# Minibinder design review: a lipocalin-like protein from Pedobacter

Target sequence: MKIKLLSGALLLWLATGIAGCKKDNPNTLIVKLSGKWQVLKIETKTFNASGAVVTDNTVNYGVSDYLDFKNNESSDLEVSLAGTRQVGNYVVFLGTAFNLSLPSKLLACNAEVINDNTLQFTGTIDGSSPRTTETWFLKR

Starting binder: MSEIEKEIEKLEGAVEFLFKQAGKVYRRILELEAQGLDSESHKRWYNPFLDEIKELLKEIAELEAQQ

Modelled complex:
């Protein structure tokens, strides 16, 4: 898949236009996600072709287990679960959608609960067969 | 400020936000390809950002025509 030529010209035009007219960021999801969260548990489900749950497994985590949405230009993502640390990145869409890129997996996520101290999201593992989701329960 | 001007400013903010997100994905694609790694998942992430930006720019133009 090639990046469209129009997209390059569009990005150039946006850079010149947007730079002259700065406004408040309208998407609060990236602000709410930002920072470090303790992972409480992750519920993993697999689904059959009809959409019914086939497996449903929950793993509990402790105070050393975290997901950290770095507030930097690279949108770095750091996760540590059961002593295994991974570094990746994240991107945020409008609304409730965001994606996580880790060495082990790519997650297409939607926030279900998000406030200052609580985060719950469900992500679909990109390319999974059977379709596999993870629901993450976090606090801070 | 008019209601139309407020909506235009909101949409311009959204365009700026999406442009920054698309840029992060674009840099990741380049990094993966430089390492000889698969970049197809990230290319799938990139194109929807561009499509959404294009739709927002169209909406801005329509609102500007109402002024």
């Amino acid at each position: 898949m090639k990046i469209k030529l129009l997209s390059g010209a569009l990005l150039l035009w946006l850079a010149t236009g947007i730079a002259g007219c700065k406004k408040d960021n309208p998407n609060t999801l990236i602000v709410k996600l930002s920072g470090k969260w303790q992972v409480l548990k992750i519920e993993t489900k697999t689904f059959n072709a009809s959409g019914a749950v086939v497996t449903d497994n929950t793993v509990n985590y402790g105070v050393s287990d975290y997901l950290d949405f770095k507030n930097n230009e690279s949108s770095d993502l750091e996760v540590s679960l059961a002593g295994t640390r991974q570094v990746g990145n994240y991107v945020v869409f409008l609304g409730t959608a965001f994606n996580l890129s880790l060495p082990s997996k790519l997650l297409a996520c939607n926030a279900e609960v998000i406030n200052d101290n609580t985060l719950q999201f469900t992500g679909t593992i990109d390319g999974s067969s059977p379709r596999t989701t993870e629901t993450w329960f976090l606090k801070r | 400020m008019s209601e139309i001007e407020k909506e235009i400013e909101k949409l311009e903010g959204a365009v700026e936000f999406l442009f920054k997100q698309a840029g992060k994905v674009y840099r990741r694609i380049l990094e993966l390809e430089a390492q000889g790694l698969d970049s197809e998942s990230h290319k799938r992430w990139y194109n929807p950002f561009l499509d959404e930006i294009k739709e927002l720019l169209k909406e801005i133009a329509e609102l500007e025509a109402q002024q």

All structures and binding changes described here are computational predictions, not measurements.

## Helix 1 beside target Val91

With Lys24→Leu + Leu37→Gln, the binder is predicted to bind more tightly, and this variant becomes the baseline, the design on which further mutations are made. Lys24, in helix 1, hydrogen-bonds to target Ser75 and rests against it, whereas leucine lies against target Ser74 and Val91. Binder Tyr26 also loses its contact with target Ile3. Loop position 37 makes no lasting contact in either form, so nonpolar packing at 24 is the likelier cause, although neither mutation is tested alone.

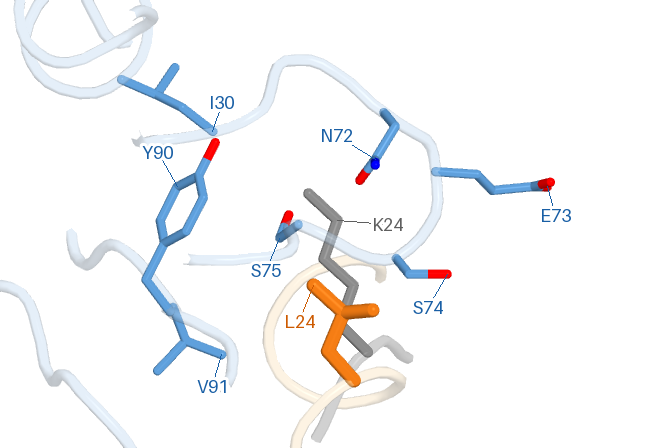
Lys24→Leu near target Ser74, Ser75 and Val91, with the old side chain gray, the new one orange and target residues blue. Dashes in these pictures mark polar contacts in a single prediction; the text goes by what most predictions agree on, which may be fewer bonds.

## Along helix 2

Ile60→Pro lowers predicted affinity and is dropped. Neither residue has a stable contact with the target, so the cost probably arises within the binder: proline lacks a backbone amide hydrogen and may disrupt helix 2.

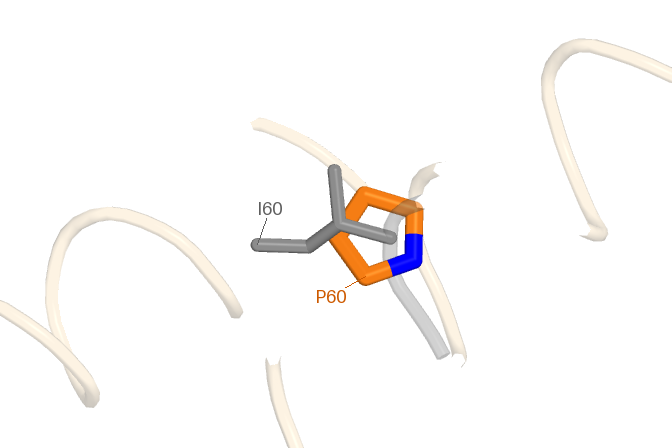
Ile60→Pro, with the old binder laid onto the new pose and no target residue near enough to draw.

Lys43→Glu is predicted to be harmless but brings no gain, so lysine stays. Lys43 leans on target Ile3, while glutamate only grazes target Met1. Neither that packing nor the positive charge appears essential.

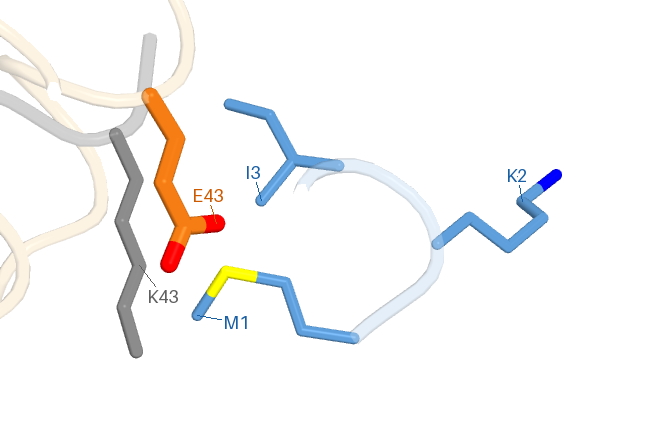
Lys43→Glu beside target Met1, Lys2 and Ile3.

## Around target Val92, Phe93 and Leu94

Phe17→Asn + Lys43→Met gives a far poorer predicted binder and is discarded. In the baseline, Phe17 of helix 1 nestles among target Asn25, Asn27, Ile30, Val92 and Leu94, and Lys43 meets target Ile3. The variant cannot be placed reliably on the target. Since position 43 tolerates glutamate, losing the aromatic ring is the more plausible cause.

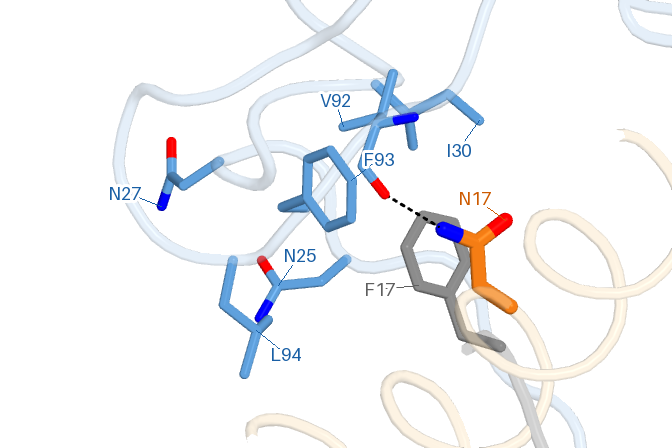
Phe17→Asn among target Asn25, Asn27, Ile30, Val92 and Leu94.

Glu12→Asn + Glu52→Arg leaves predicted affinity about level, and the baseline stands. Position 12 in helix 1 has no consistent partner before or after. In helix 2, Glu52 touches target Leu94, and arginine reaches target Phe93 as well. The binder shifts, bringing its Leu18 and Pro48 against that same ring, but the added contacts yield no net benefit.

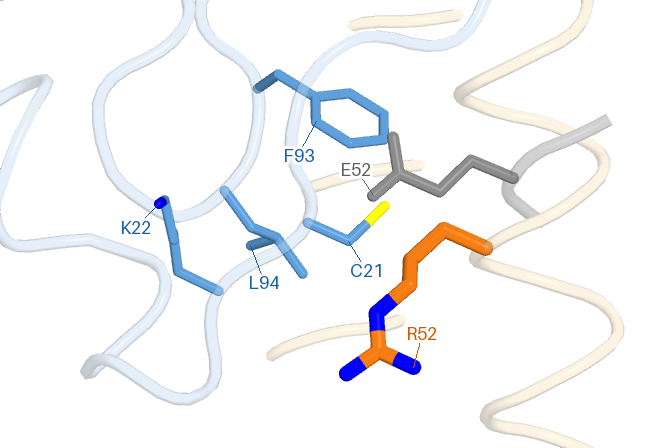
Glu52→Arg near target Phe93 and Leu94.

Phe17→Trp + Phe19→Ile is predicted to bind much more weakly and is rejected. It enlarges the ring that fits between target Ile30, Val92 and their neighbors, and shrinks the side chain that touches target Leu10 and Ile18. No dependable bound arrangement emerges. Crowding at 17, lost packing at 19 or both could be responsible; staying hydrophobic is apparently not enough.

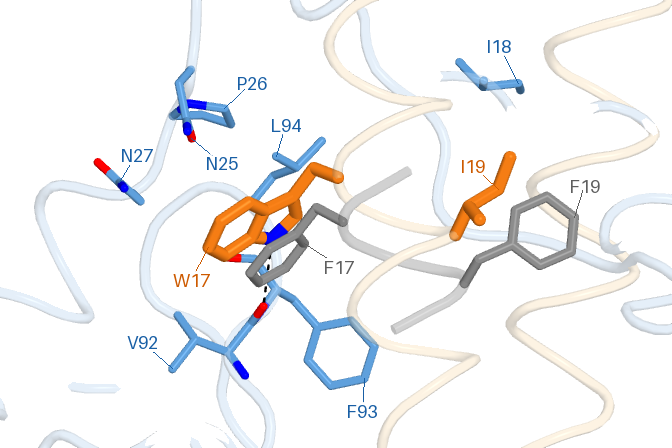
Phe17→Trp + Phe19→Ile with target Ile18, Asn27, Val92 and Leu94.

Ile53→Lys is predicted to be harmful, so isoleucine remains. This helix 2 residue has no regular target partner, whereas lysine reaches target Trp13 and the binder repositions. Binder Glu12 gains a salt bridge to target Lys22, and binder Pro48 and Leu56 meet target Phe93 and Leu94, respectively, but binder Phe49 leaves target Val92. A charge at this hydrophobic position may disturb how the helices sit together.

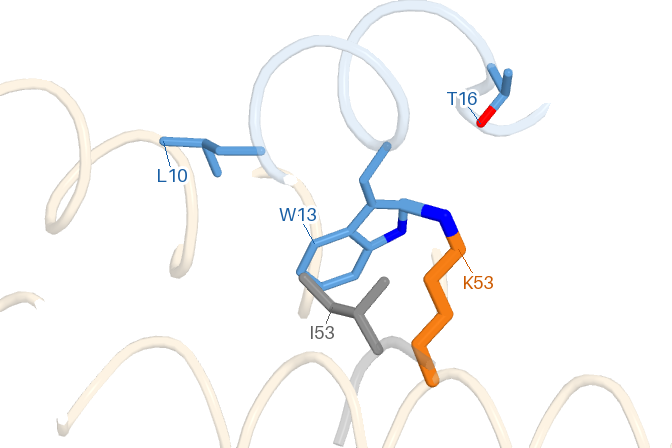
Ile53→Lys near target Leu10, Trp13 and Thr16.

With Phe17→His + Ser41→Asn, predicted affinity falls, and neither mutation is kept. Histidine hydrogen-bonds to target Asn27 and the backbone of target Val92, but retains only the Asn27 part of phenylalanine's broad packing. In helix 2, Asn41 preserves serine's hydrogen bond to target Asp126 and adds contact with target Leu106. Binder Phe49 and Glu52 lose touch with target Val92 and Leu94, respectively. The new polar bonds may not repay the lost packing, though either mutation could contribute.

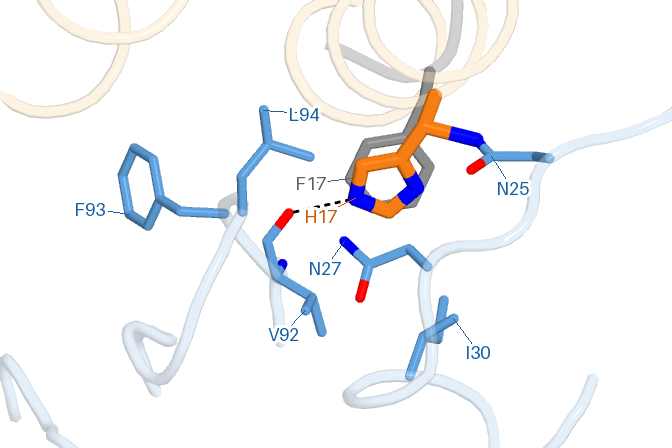
Phe17→His among target Asn27, Ile30, Val92 and Leu94.

Glu52→Phe makes a much poorer predicted binder and is set aside. An aromatic ring might seem a good match for target Leu94, which glutamate already touches, yet the modelled complex is too uncertain to reveal new contacts. Because arginine is tolerated here, the position may need a flexible, water-compatible side chain more than a particular charge.

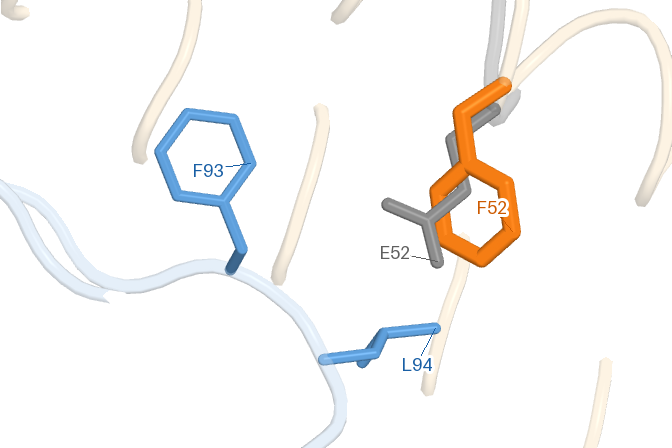
Glu52→Phe beside target Phe93 and Leu94, with the variant laid onto the earlier design's pose.

Pro48→Glu raises predicted affinity sharply and joins the baseline. Proline only brushes target Phe93, while glutamate settles against it, probably through its methylene groups. Replacing proline also restores a backbone hydrogen-bond donor within helix 2. No salt bridge appears, so a more regular helix and closer packing are likelier explanations than charge.

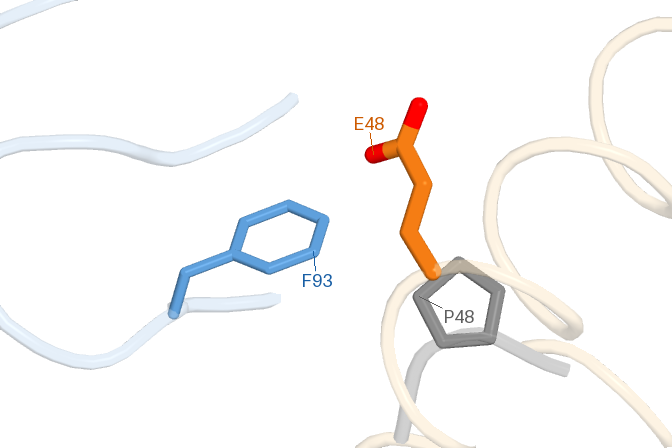
Pro48→Glu next to target Phe93.

## Hydrogen bonds to target Asp126 and Val92

Ser41→Asn, now alone, is predicted to be very harmful, and serine is retained. Its hydroxyl hydrogen-bonds to target Asp126, whereas the variant has no trustworthy placement. The larger amide may fit poorly, but it did make that bond when paired with His17 on the previous baseline, so the contacts do not explain the size of this loss.

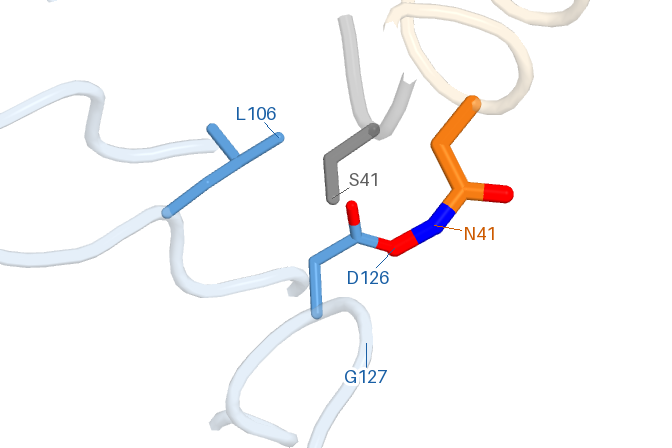
Ser41→Asn near target Leu106, Asp126 and Gly127.

Gln21→Phe is predicted to bind far more weakly and is not adopted. From helix 1, glutamine hydrogen-bonds to the backbone of target Val92; with phenylalanine, the binding mode is unresolved. The ring cannot replace that bond and may also crowd the target strand.

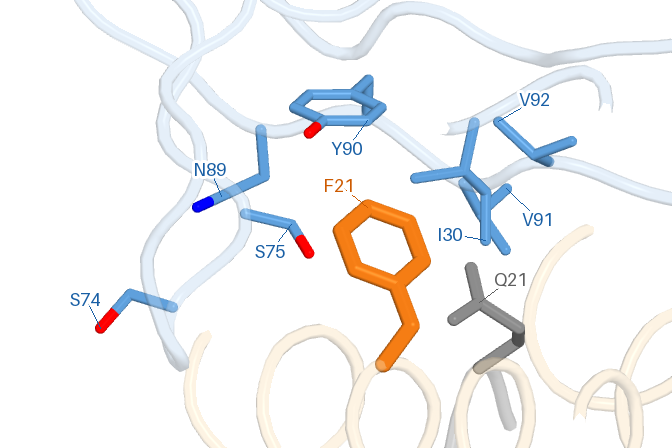
Gln21→Phe beside target Tyr90, Val91 and Val92.

## Helix 1 near target Pro26 and Trp13

Lys10→Phe makes little difference to predicted affinity and is not carried forward. Lysine skims target Pro26, and phenylalanine finds no lasting partner, suggesting a peripheral position. Binder Glu52 loses its contact with target Leu94 at no evident cost.

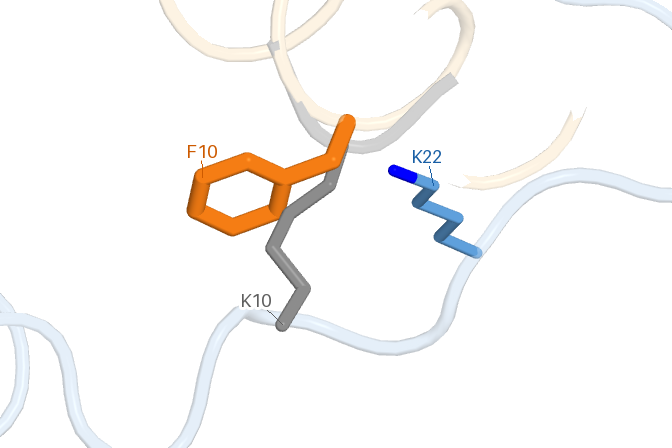
Lys10→Phe with target Lys22.

Gly13→Tyr is predicted to be neutral, so glycine stays. Tyrosine lies against target Pro26, which glycine scarcely reaches. Aromatic rings often pair well with proline, but covering this loop residue seems to add little.

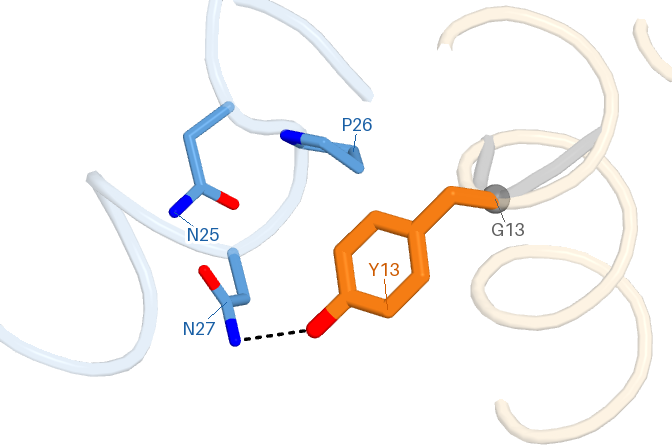
Gly13→Tyr near target Asn25, Pro26 and Asn27, with the old binder laid onto the new pose.

Ala14→Glu is predicted to be helpful and enters the baseline. Alanine touches target Pro26 and Leu94, and glutamate keeps only the latter. Binder Glu52 lets go of target Leu94. Farther away, binder Glu40 and Arg44 come to rest on target Met1, with Glu40 hydrogen-bonding to its backbone. The local contacts do not explain the gain, which may reflect these distant adjustments.

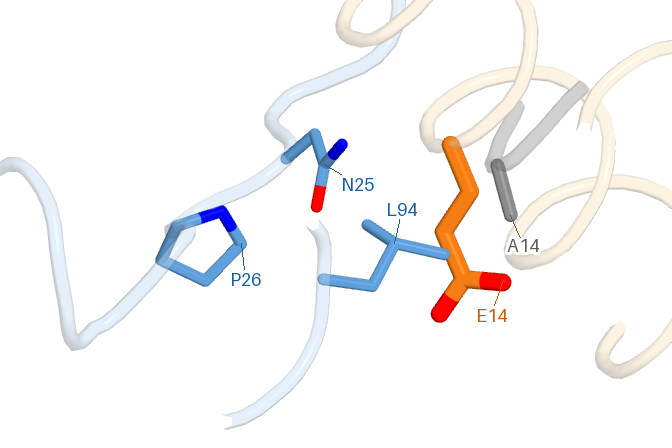
Ala14→Glu beside target Asn25, Pro26 and Leu94.

After Val15→Ser, predicted affinity is essentially unchanged, and valine is kept. Both side chains contact target Trp13, and binder Leu18 picks up target Phe93. The site apparently accepts a small polar residue as well as a nonpolar one.

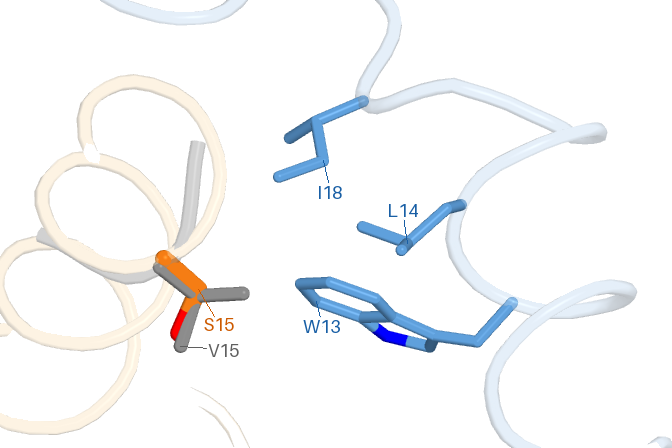
Val15→Ser near target Trp13, Leu14 and Ile18.

## The whole interface

The best design carries Ala14→Glu + Lys24→Leu + Leu37→Gln + Pro48→Glu. It is predicted to bind far more tightly than the starting binder, and its interface is modelled with confidence.

Final binder: MSEIEKEIEKLEGEVEFLFKQAGLVYRRILELEAQGQDSESHKRWYNEFLDEIKELLKEIAELEAQQ

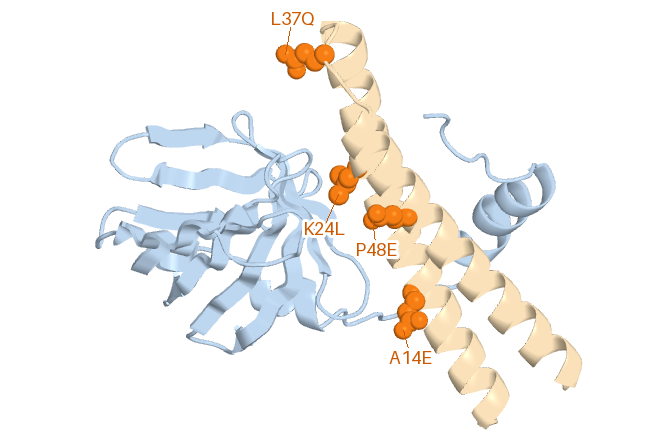
The final complex, with the target pale blue, the binder pale orange and side chains that differ from the start as orange spheres.

## What this target wants from a binder

The predictions favor a binder that covers target Val91 through Leu94 with both helices. On the binder, that means phenylalanine at 17, a hydrogen-bonding glutamine at 21 and probably a nonpolar residue at 24. Glutamate is preferred to alanine at 14 and strongly preferred to proline at 48. Binder Leu18, Val25 and Phe49 complete this patch, though they are not varied.

Beyond it, the predictions favor a small hydrogen-bonding serine at 41, facing target Asp126. Other modelled contacts are not tested individually: binder Arg44 forms a salt bridge with that aspartate, binder Trp45 lies on target Asn99, Ser101 and Leu106, and binder Phe19 meets target Leu6 and Leu14. Binder positions 10, 12, 13, 15 and 43 look tolerant of the substitutions tried.

The predictions argue against proline at binder position 48 or 60, lysine at 53, asparagine at 41 and phenylalanine at 21 or 52. They also disfavor every variant that replaces Phe17, although each carries a second mutation. Extra contacts alone are a poor guide to predicted affinity.